Student: The target is the protein component of ribonuclease P, from the Terrabacteria group: MLVLYIAPNELEGTRVGITVSRRVGNAVVRNRVRRRLREALRARFSHLSPGSDVLVVARPASAQATWAELNAALDTLLQRAGATQGV

The starting design is an 82-residue minibinder: QLLAPPSHRLTVLPADDADAYEGDGDEELDAGSMRDMYEITLNHYRRAVEHPEAVPGVPPSAIPRIAPFLRRLVEKARARLQ

Here is the predicted structure of the unmutated complex.
């Protein structure tokens, strides 16, 4: 559903980028996926490690994910990367 | 004062679809600015090239595909800055 890249950037702030492939769907579908990812990442921004460059890649399966599934996938990836503090 | 966090390495990814790392060249990019997107993708690209074996949790078959994918994103972001 999602691919997560995270690495230190040696700056003080954290930067976030999102990429959505045209294979995800038409422009309406891609815009919805992009907005949902942006919202999910914004909600977690304060929990991201400071000085991080974060890149999230939306795979085609993200077009059919529920809001709950999308957030759970993102949480799982961030936990596996060791990028968040606490629950 | 802590030692550098050991968990800031390249992302752990699901292994079930290796073509997700290659991209199709038609990716839409979104960031706070396109300069941010360029620098983010460049940072990840450099790390993938310099330490390809240091990507824990990524299946070995996917590791060679990460750098070419990231390079394509870097080039796309740079083109949009112009």
């Amino acid at each position: 559903m999602l691919v997560l890249y995270i690495a230190p950037n040696e700056l003080e702030g954290t930067r976030v980028g999102i990429t959505v492939s045209r294979r995800v769907g038409n422009a309406v579908v891609r815009n919805r996926v992009r907005r949902r990812l942006r919202e999910a990442l914004r909600a977690r921004f304060s929990h991201l490690s400071p000085g991080s460059d974060v890149l999230v890649v939306a795979r085609p399966a993200s077009a059919q994910a529920t809001w709950a599934e999308l957030n759970a996938a993102l949480d799982t990836l961030l936990q596996r990367a060791g990028a968040t503090q606490g629950v | 004062q802590l030692l550098a966090p050991p968990s800031h390495r390249l992302t752990v990814l699901p292994a079930d679809d290796a073509d997700a790392y290659e991209g199709d060249g038609d990716e839409e990019l979104d960031a706070g600015s396109m300069r941010d997107m360029y620098e983010i993708t460049l940072n990840h690209y450099r790390r993938a090239v310099e330490h390809p074996e240091a990507v824990p949790g990524v299946p070995p078959s996917a590791i060679p595909r990460i750098a070419p994918f990231l390079r394509r994103l870097v080039e796309k972001a740079r083109a949009r800055l112009q």

Where do they meet?

Tutor: Along the target's sheet, including Y5, R15 to V20 and D53 to L55, and at nearby arginines such as R30, R34 and R38. All structures and outcomes here are computed, not measured.

Student: Binder loop residue E22 has no steady target contact. With E22P, would the complex be more or less stable?

Tutor: More stable, by prediction, so this becomes the current lead. P22 grazes target Y5 and V57, and binder D26 and E27 gain hydrogen bonds, though D19 loses a salt bridge. Proline may steady the loop.

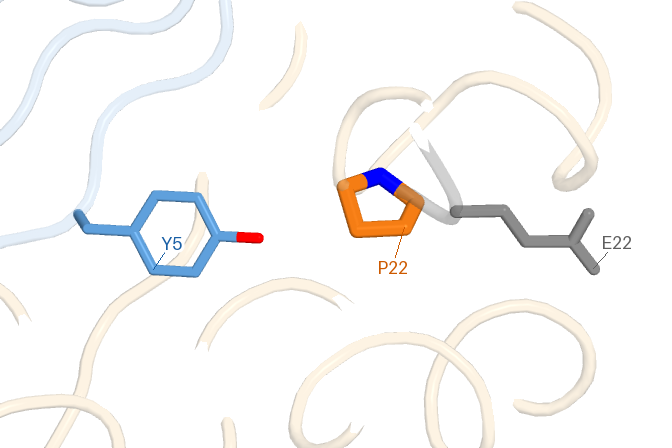
E22P near target Y5, with the old binder overlaid on the new pose (old side chain gray, new orange, target residues blue). Each close-up shows one of several predicted models, with close polar atoms joined by dashes; the text goes by what most predictions agree on, which may be fewer bonds.

Student: M37, in the binder's first helix, rests on target G17 and L55. Is the effect of M37E on affinity positive, negative or null?

Tutor: Strongly negative in the prediction. The pose shifts, and E37 hydrogen-bonds to target I18's backbone but leaves L55. A charge probably suits this nonpolar spot poorly.

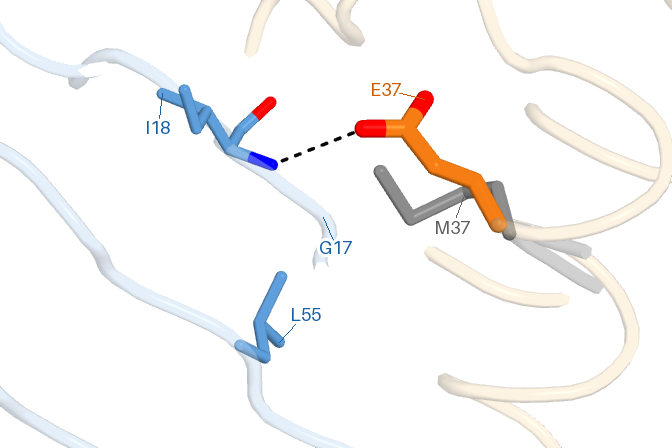
M37E with target G17, I18 and L55.

Student: What's the binding outcome of P6D/L29I/D30N? Binder P6 brushes target I6 to P8, and L29 lies against target T19. D30 pairs backbones with target I18 and salt-bridges R34 and R38.

Tutor: A predicted reduction. N30 still touches target R34 but loses the pairing and both bridges, while D6 and I29 make only faint contact. The losses at 30 may matter, but nothing isolates them.

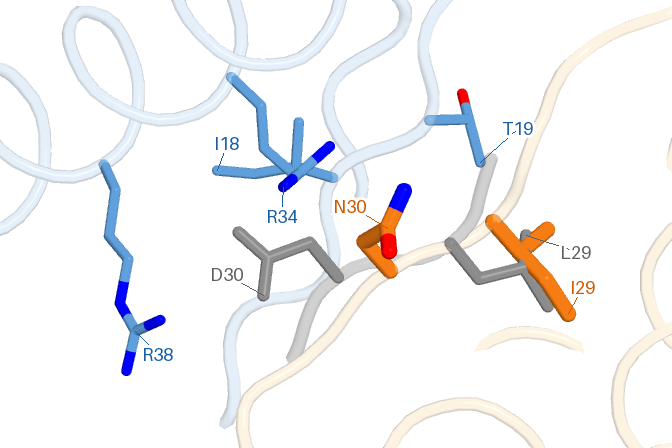
D30N and L29I with target I18, T19, R34 and R38.

Student: Binder P5 touches target P8, E28 engages target V20 and R30, and H44 contacts target Y5 to A7 and D53's backbone. Does P5N/E28D/H44L enhance affinity over the current lead?

Tutor: No, predicted affinity is comparable. N5 loses contact, but D28 keeps the same partners and L44 sits against target Y5 and L55, perhaps compensating for histidine's contacts.

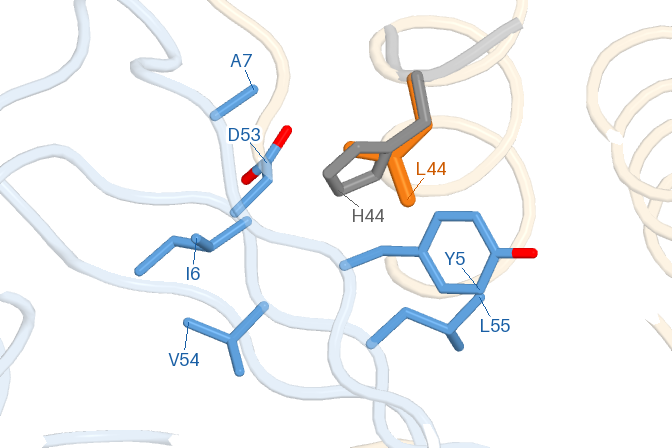
H44L with target Y5 to A7 and D53 to L55.

Student: How does T11I/M37S/I40R change affinity? Binder T11 skims target L4, M37 covers target G17 and L55, and I40 lies on target R15, V16 and D53.

Tutor: It probably lowers it sharply, and no reliable pose emerges. Serine removes nonpolar bulk and arginine could repel target R15, but their shares are unknown.

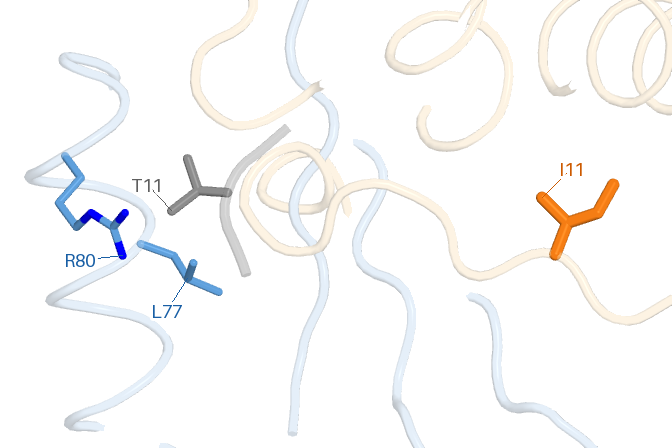
T11I near target L77 and R80, with the variant overlaid on the earlier pose.

Student: Binder L2 has no stable contact, D30 holds target I18, R34 and R38, and E39 salt-bridges target R15. Is L2N/D30Q/E39D likely to harm binding?

Tutor: Yes, it is predicted to be harmful. N2 remains free and D39 keeps its bridge, while Q30 loses all steady contact, making it the likeliest culprit.

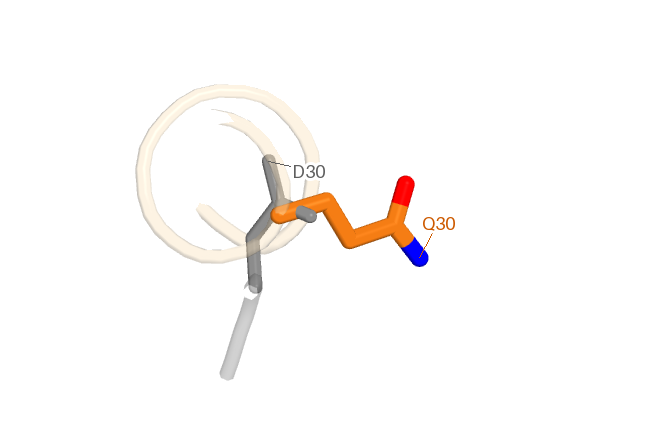
D30Q, with the old binder overlaid on the new pose and no target residue close enough to draw.

Student: Binder P22 grazes target Y5 and V57, L29 meets target T19, and A62 has no lasting contact. Would P22E/L29F/A62K make the complex more or less stable?

Tutor: Less stable, as modelled. F29 stays on target T19, and neither E22 nor K62 holds the target. Undoing the helpful proline may explain it.

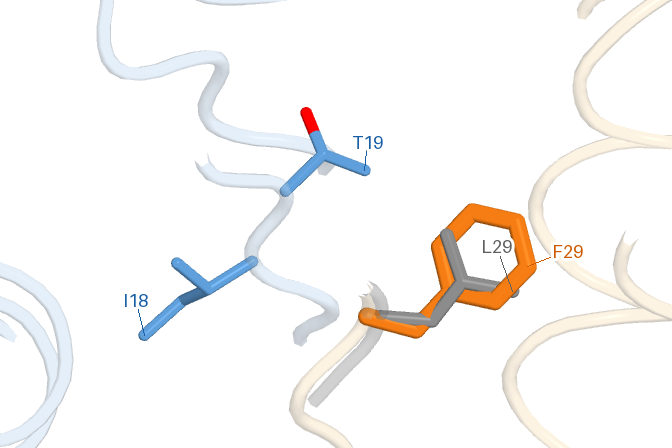
L29F with target I18 and T19.

Student: What effect has L3Y/I66T/F69K on affinity? Binder L3 brushes target S49 and G82. In the second helix, I66 grazes target Y5, and F69 rests on target Y5 and V57.

Tutor: A very negative one is predicted, with no dependable pose. Polar replacements may strip the nonpolar cover from target Y5, though L3Y could contribute.

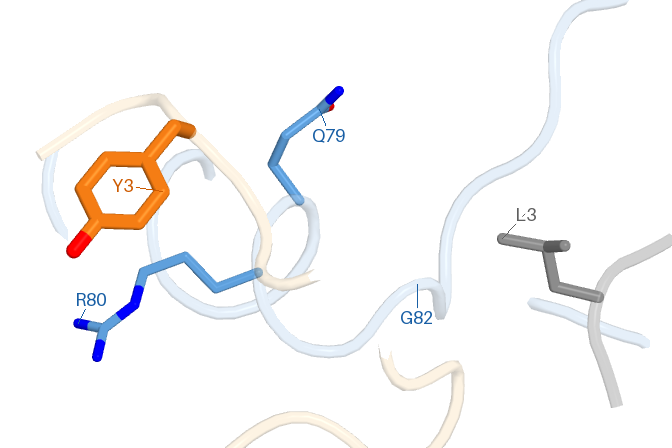
L3Y near target Q79, R80 and G82, with the variant overlaid on the earlier pose.

Student: Binder D30 bridges target R34 and R38, H44 contacts target Y5 to A7 and D53, and P56 lacks a steady partner. What's the outcome of D30F/H44F/P56L?

Tutor: A predicted improvement, giving a new current lead. F30 gives up the bridges but keeps the backbone pairing and packs against target I18, V20 and R34. F44 spans target Y5 to A7 and D53 to L55, while L56 stays free. Broader packing by either ring may be responsible.

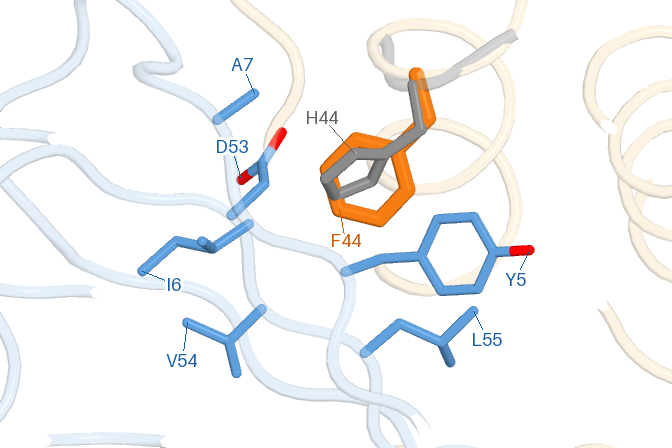
H44F with target Y5 to A7 and D53 to L55.

Student: Binder strand residue P14 lightly touches target L2, V3, L77 and R80. Does P14A enhance affinity?

Tutor: No, it is computed to be comparable. A14 hydrogen-bonds to target R80 through its backbone, so the ring seems dispensable.

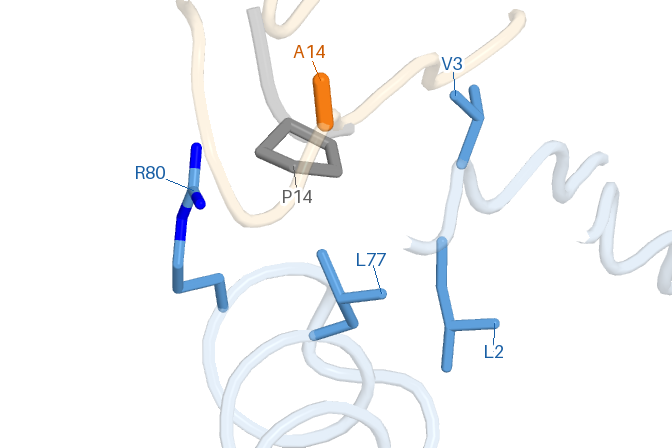
P14A with target L2, V3, L77 and R80.

Student: How does M37I, at the binder's contact with target G17 and L55, change affinity?

Tutor: It probably lowers it greatly, leaving no trustworthy pose. Being nonpolar is evidently insufficient. Methionine's long, unbranched chain may reach over the glycine where branched isoleucine cannot.

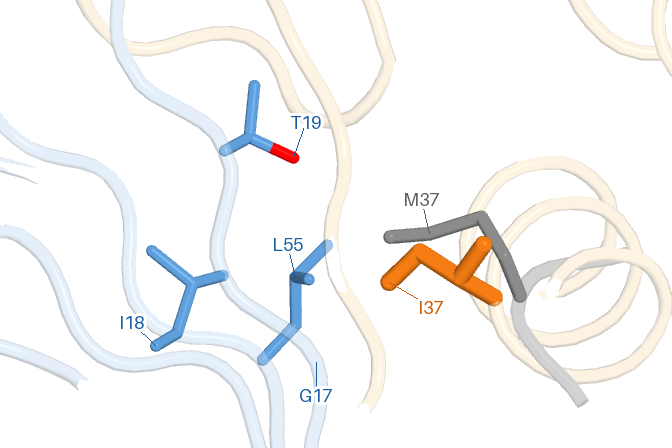
M37I with target G17, I18, T19 and L55.

Student: Binder loop residue V58 makes no regular target contact. Is V58A likely to be harmful?

Tutor: No, it is predicted to be neutral. A58 makes none either, so there is probably little to lose.

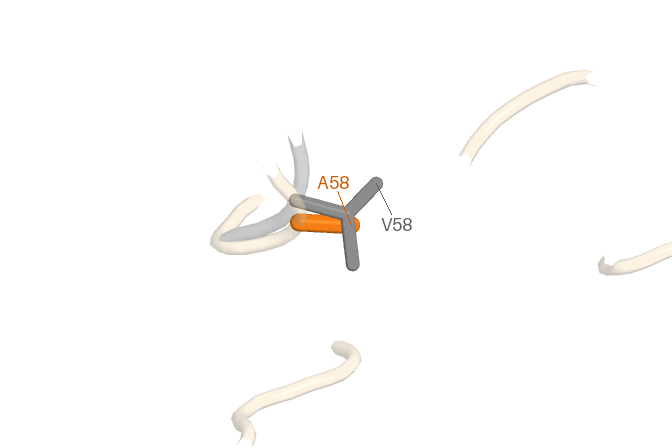
V58A, with no target residue close enough to draw.

Student: Binder F30 lies on target I18, V20 and R34, G32 skims target V16, and T41 has no steady contact. With F30D/G32R/T41L, is the complex more or less stable?

Tutor: More stable in the model, and it becomes the current lead. D30 keeps the backbone pairing and regains the bridge to target R38. R32 still skims target V16, and L41 just reaches target L55. The charge pair or added nonpolar contact could help, but neither is isolated.

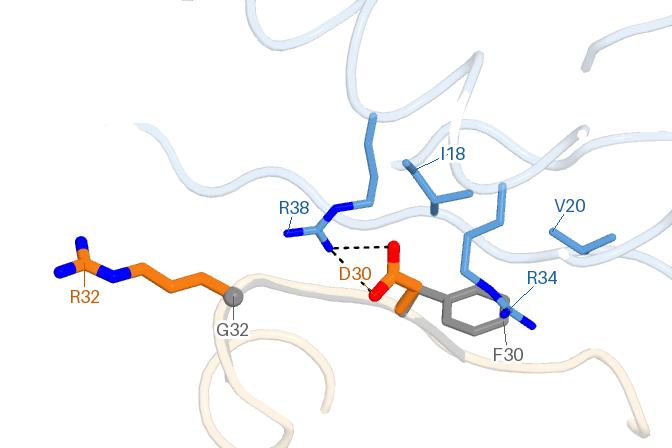
F30D and G32R with target I18, V20, R34 and R38.

Student: Binder loop residue A31 brushes target V16, G17 and R38. Is the effect of A31R positive, negative or null?

Tutor: Predicted affinity falls steeply. R31 hydrogen-bonds to target V16's backbone, but binder D30 stops packing on target R38. The long, positive side chain may crowd this spot.

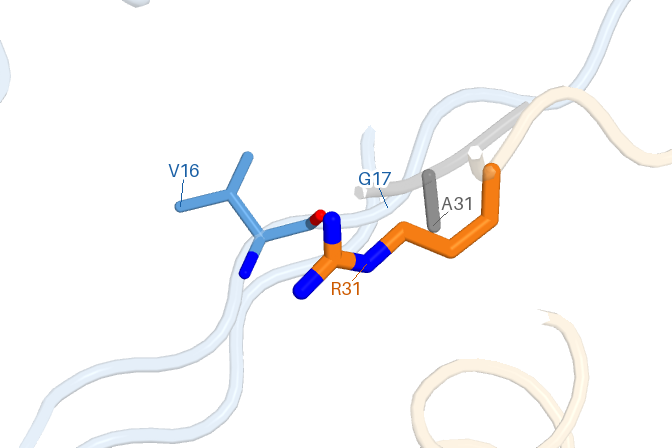
A31R with target V16 and G17.

Student: What's the outcome of P14A/E28D/F44L? Binder P14's backbone bonds to target R80, E28 bridges target R22, R30 and R34, and F44 spans target Y5 to A7 and D53 to L55.

Tutor: No meaningful shift is predicted. A14 keeps its bond, D28 drops target R34, and L44 retains only target Y5 and L55. Hydrogen bonds gained by binder D26 and E27 may compensate.

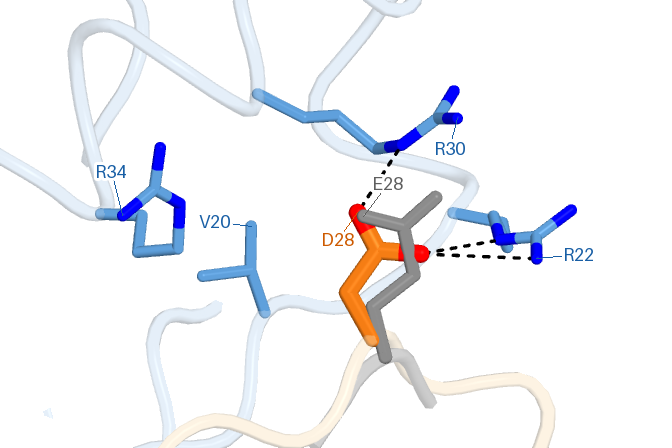
E28D with target V20, R22, R30 and R34.

Student: Binder Y21 grazes target R59, E28 bridges the same arginines, and R47 touches target A7 and bonds to P8's backbone. Does Y21V/E28D/R47A enhance affinity?

Tutor: No, predicted affinity is diminished. V21 still grazes target R59, D28 again drops target R34, and A47 loses contact. Since E28D appears in neutral variants, R47A is the stronger suspect, though Y21V isn't excluded.

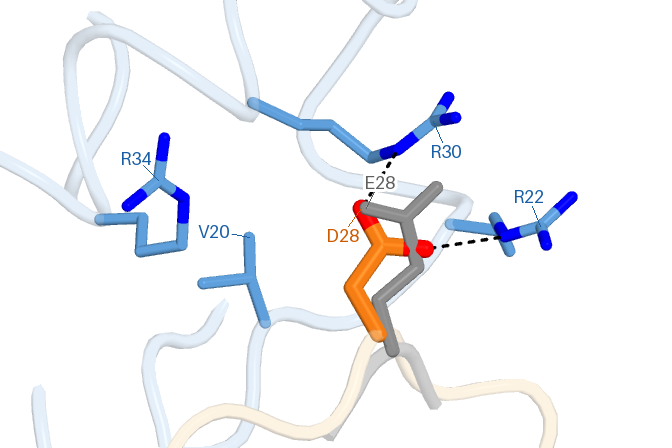
E28D beside target V20, R22, R30 and R34.

Student: How does A31H change affinity, given binder A31's light contact with target V16, G17 and R38?

Tutor: It probably lowers it. H31 bonds to target V16's backbone, but binder I40 loses its packing there. As with arginine, bulk seems to cost more than the bond returns.

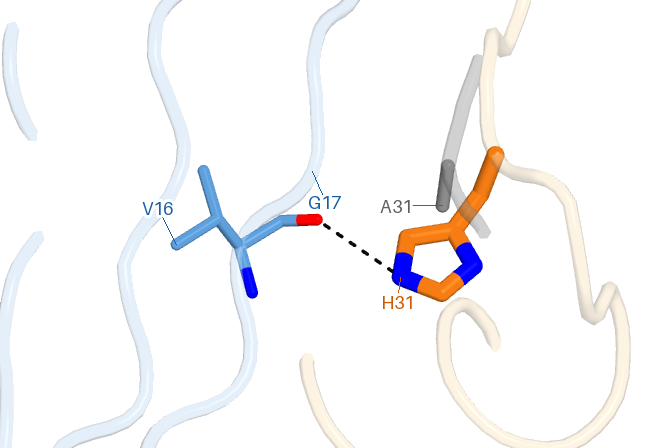
A31H with target V16 and G17.

Student: Which design is best overall?

Tutor: The one carrying E22P/G32R/T41L/H44F/P56L, predicted to bind far better than the start: QLLAPPSHRLTVLPADDADAYPGDGDEELDARSMRDMYEILLNFYRRAVEHPEAVLGVPPSAIPRIAPFLRRLVEKARARLQ

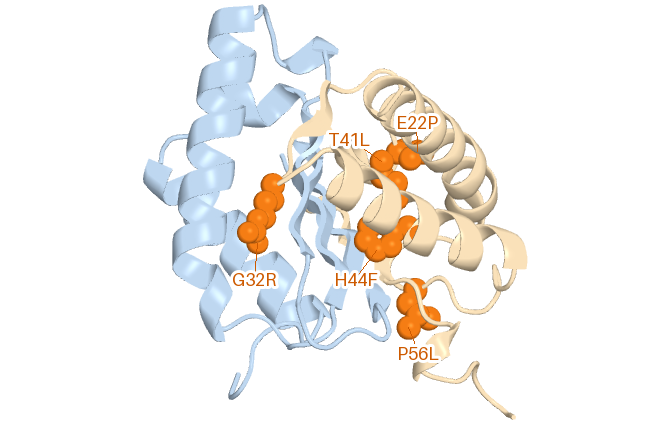
The final complex, with the target pale blue, the binder pale orange and side chains that differ from the start as orange spheres.

Student: So what does this target want from a binder?

Tutor: The predictions favor backbone pairing on both sides of its sheet: binder 11 to 15 along target L2 to I6, and binder 28 and 30 along target V20 and I18. Acids at 28 and 30 complement the target's arginines, although phenylalanine at 30 also appears in an improved variant. Proline is favored at 22.

Between those strands, the predictions favor methionine at binder 37, over target G17 and L55, and phenylalanine or leucine at 44, against target Y5 and L55. Variants with several substitutions also suggest keeping binder I40 and F69 nonpolar, and retaining R47 for its bond to target P8. Avoid charge or branching at 37, bulk at 31 and, less certainly, amides at 30.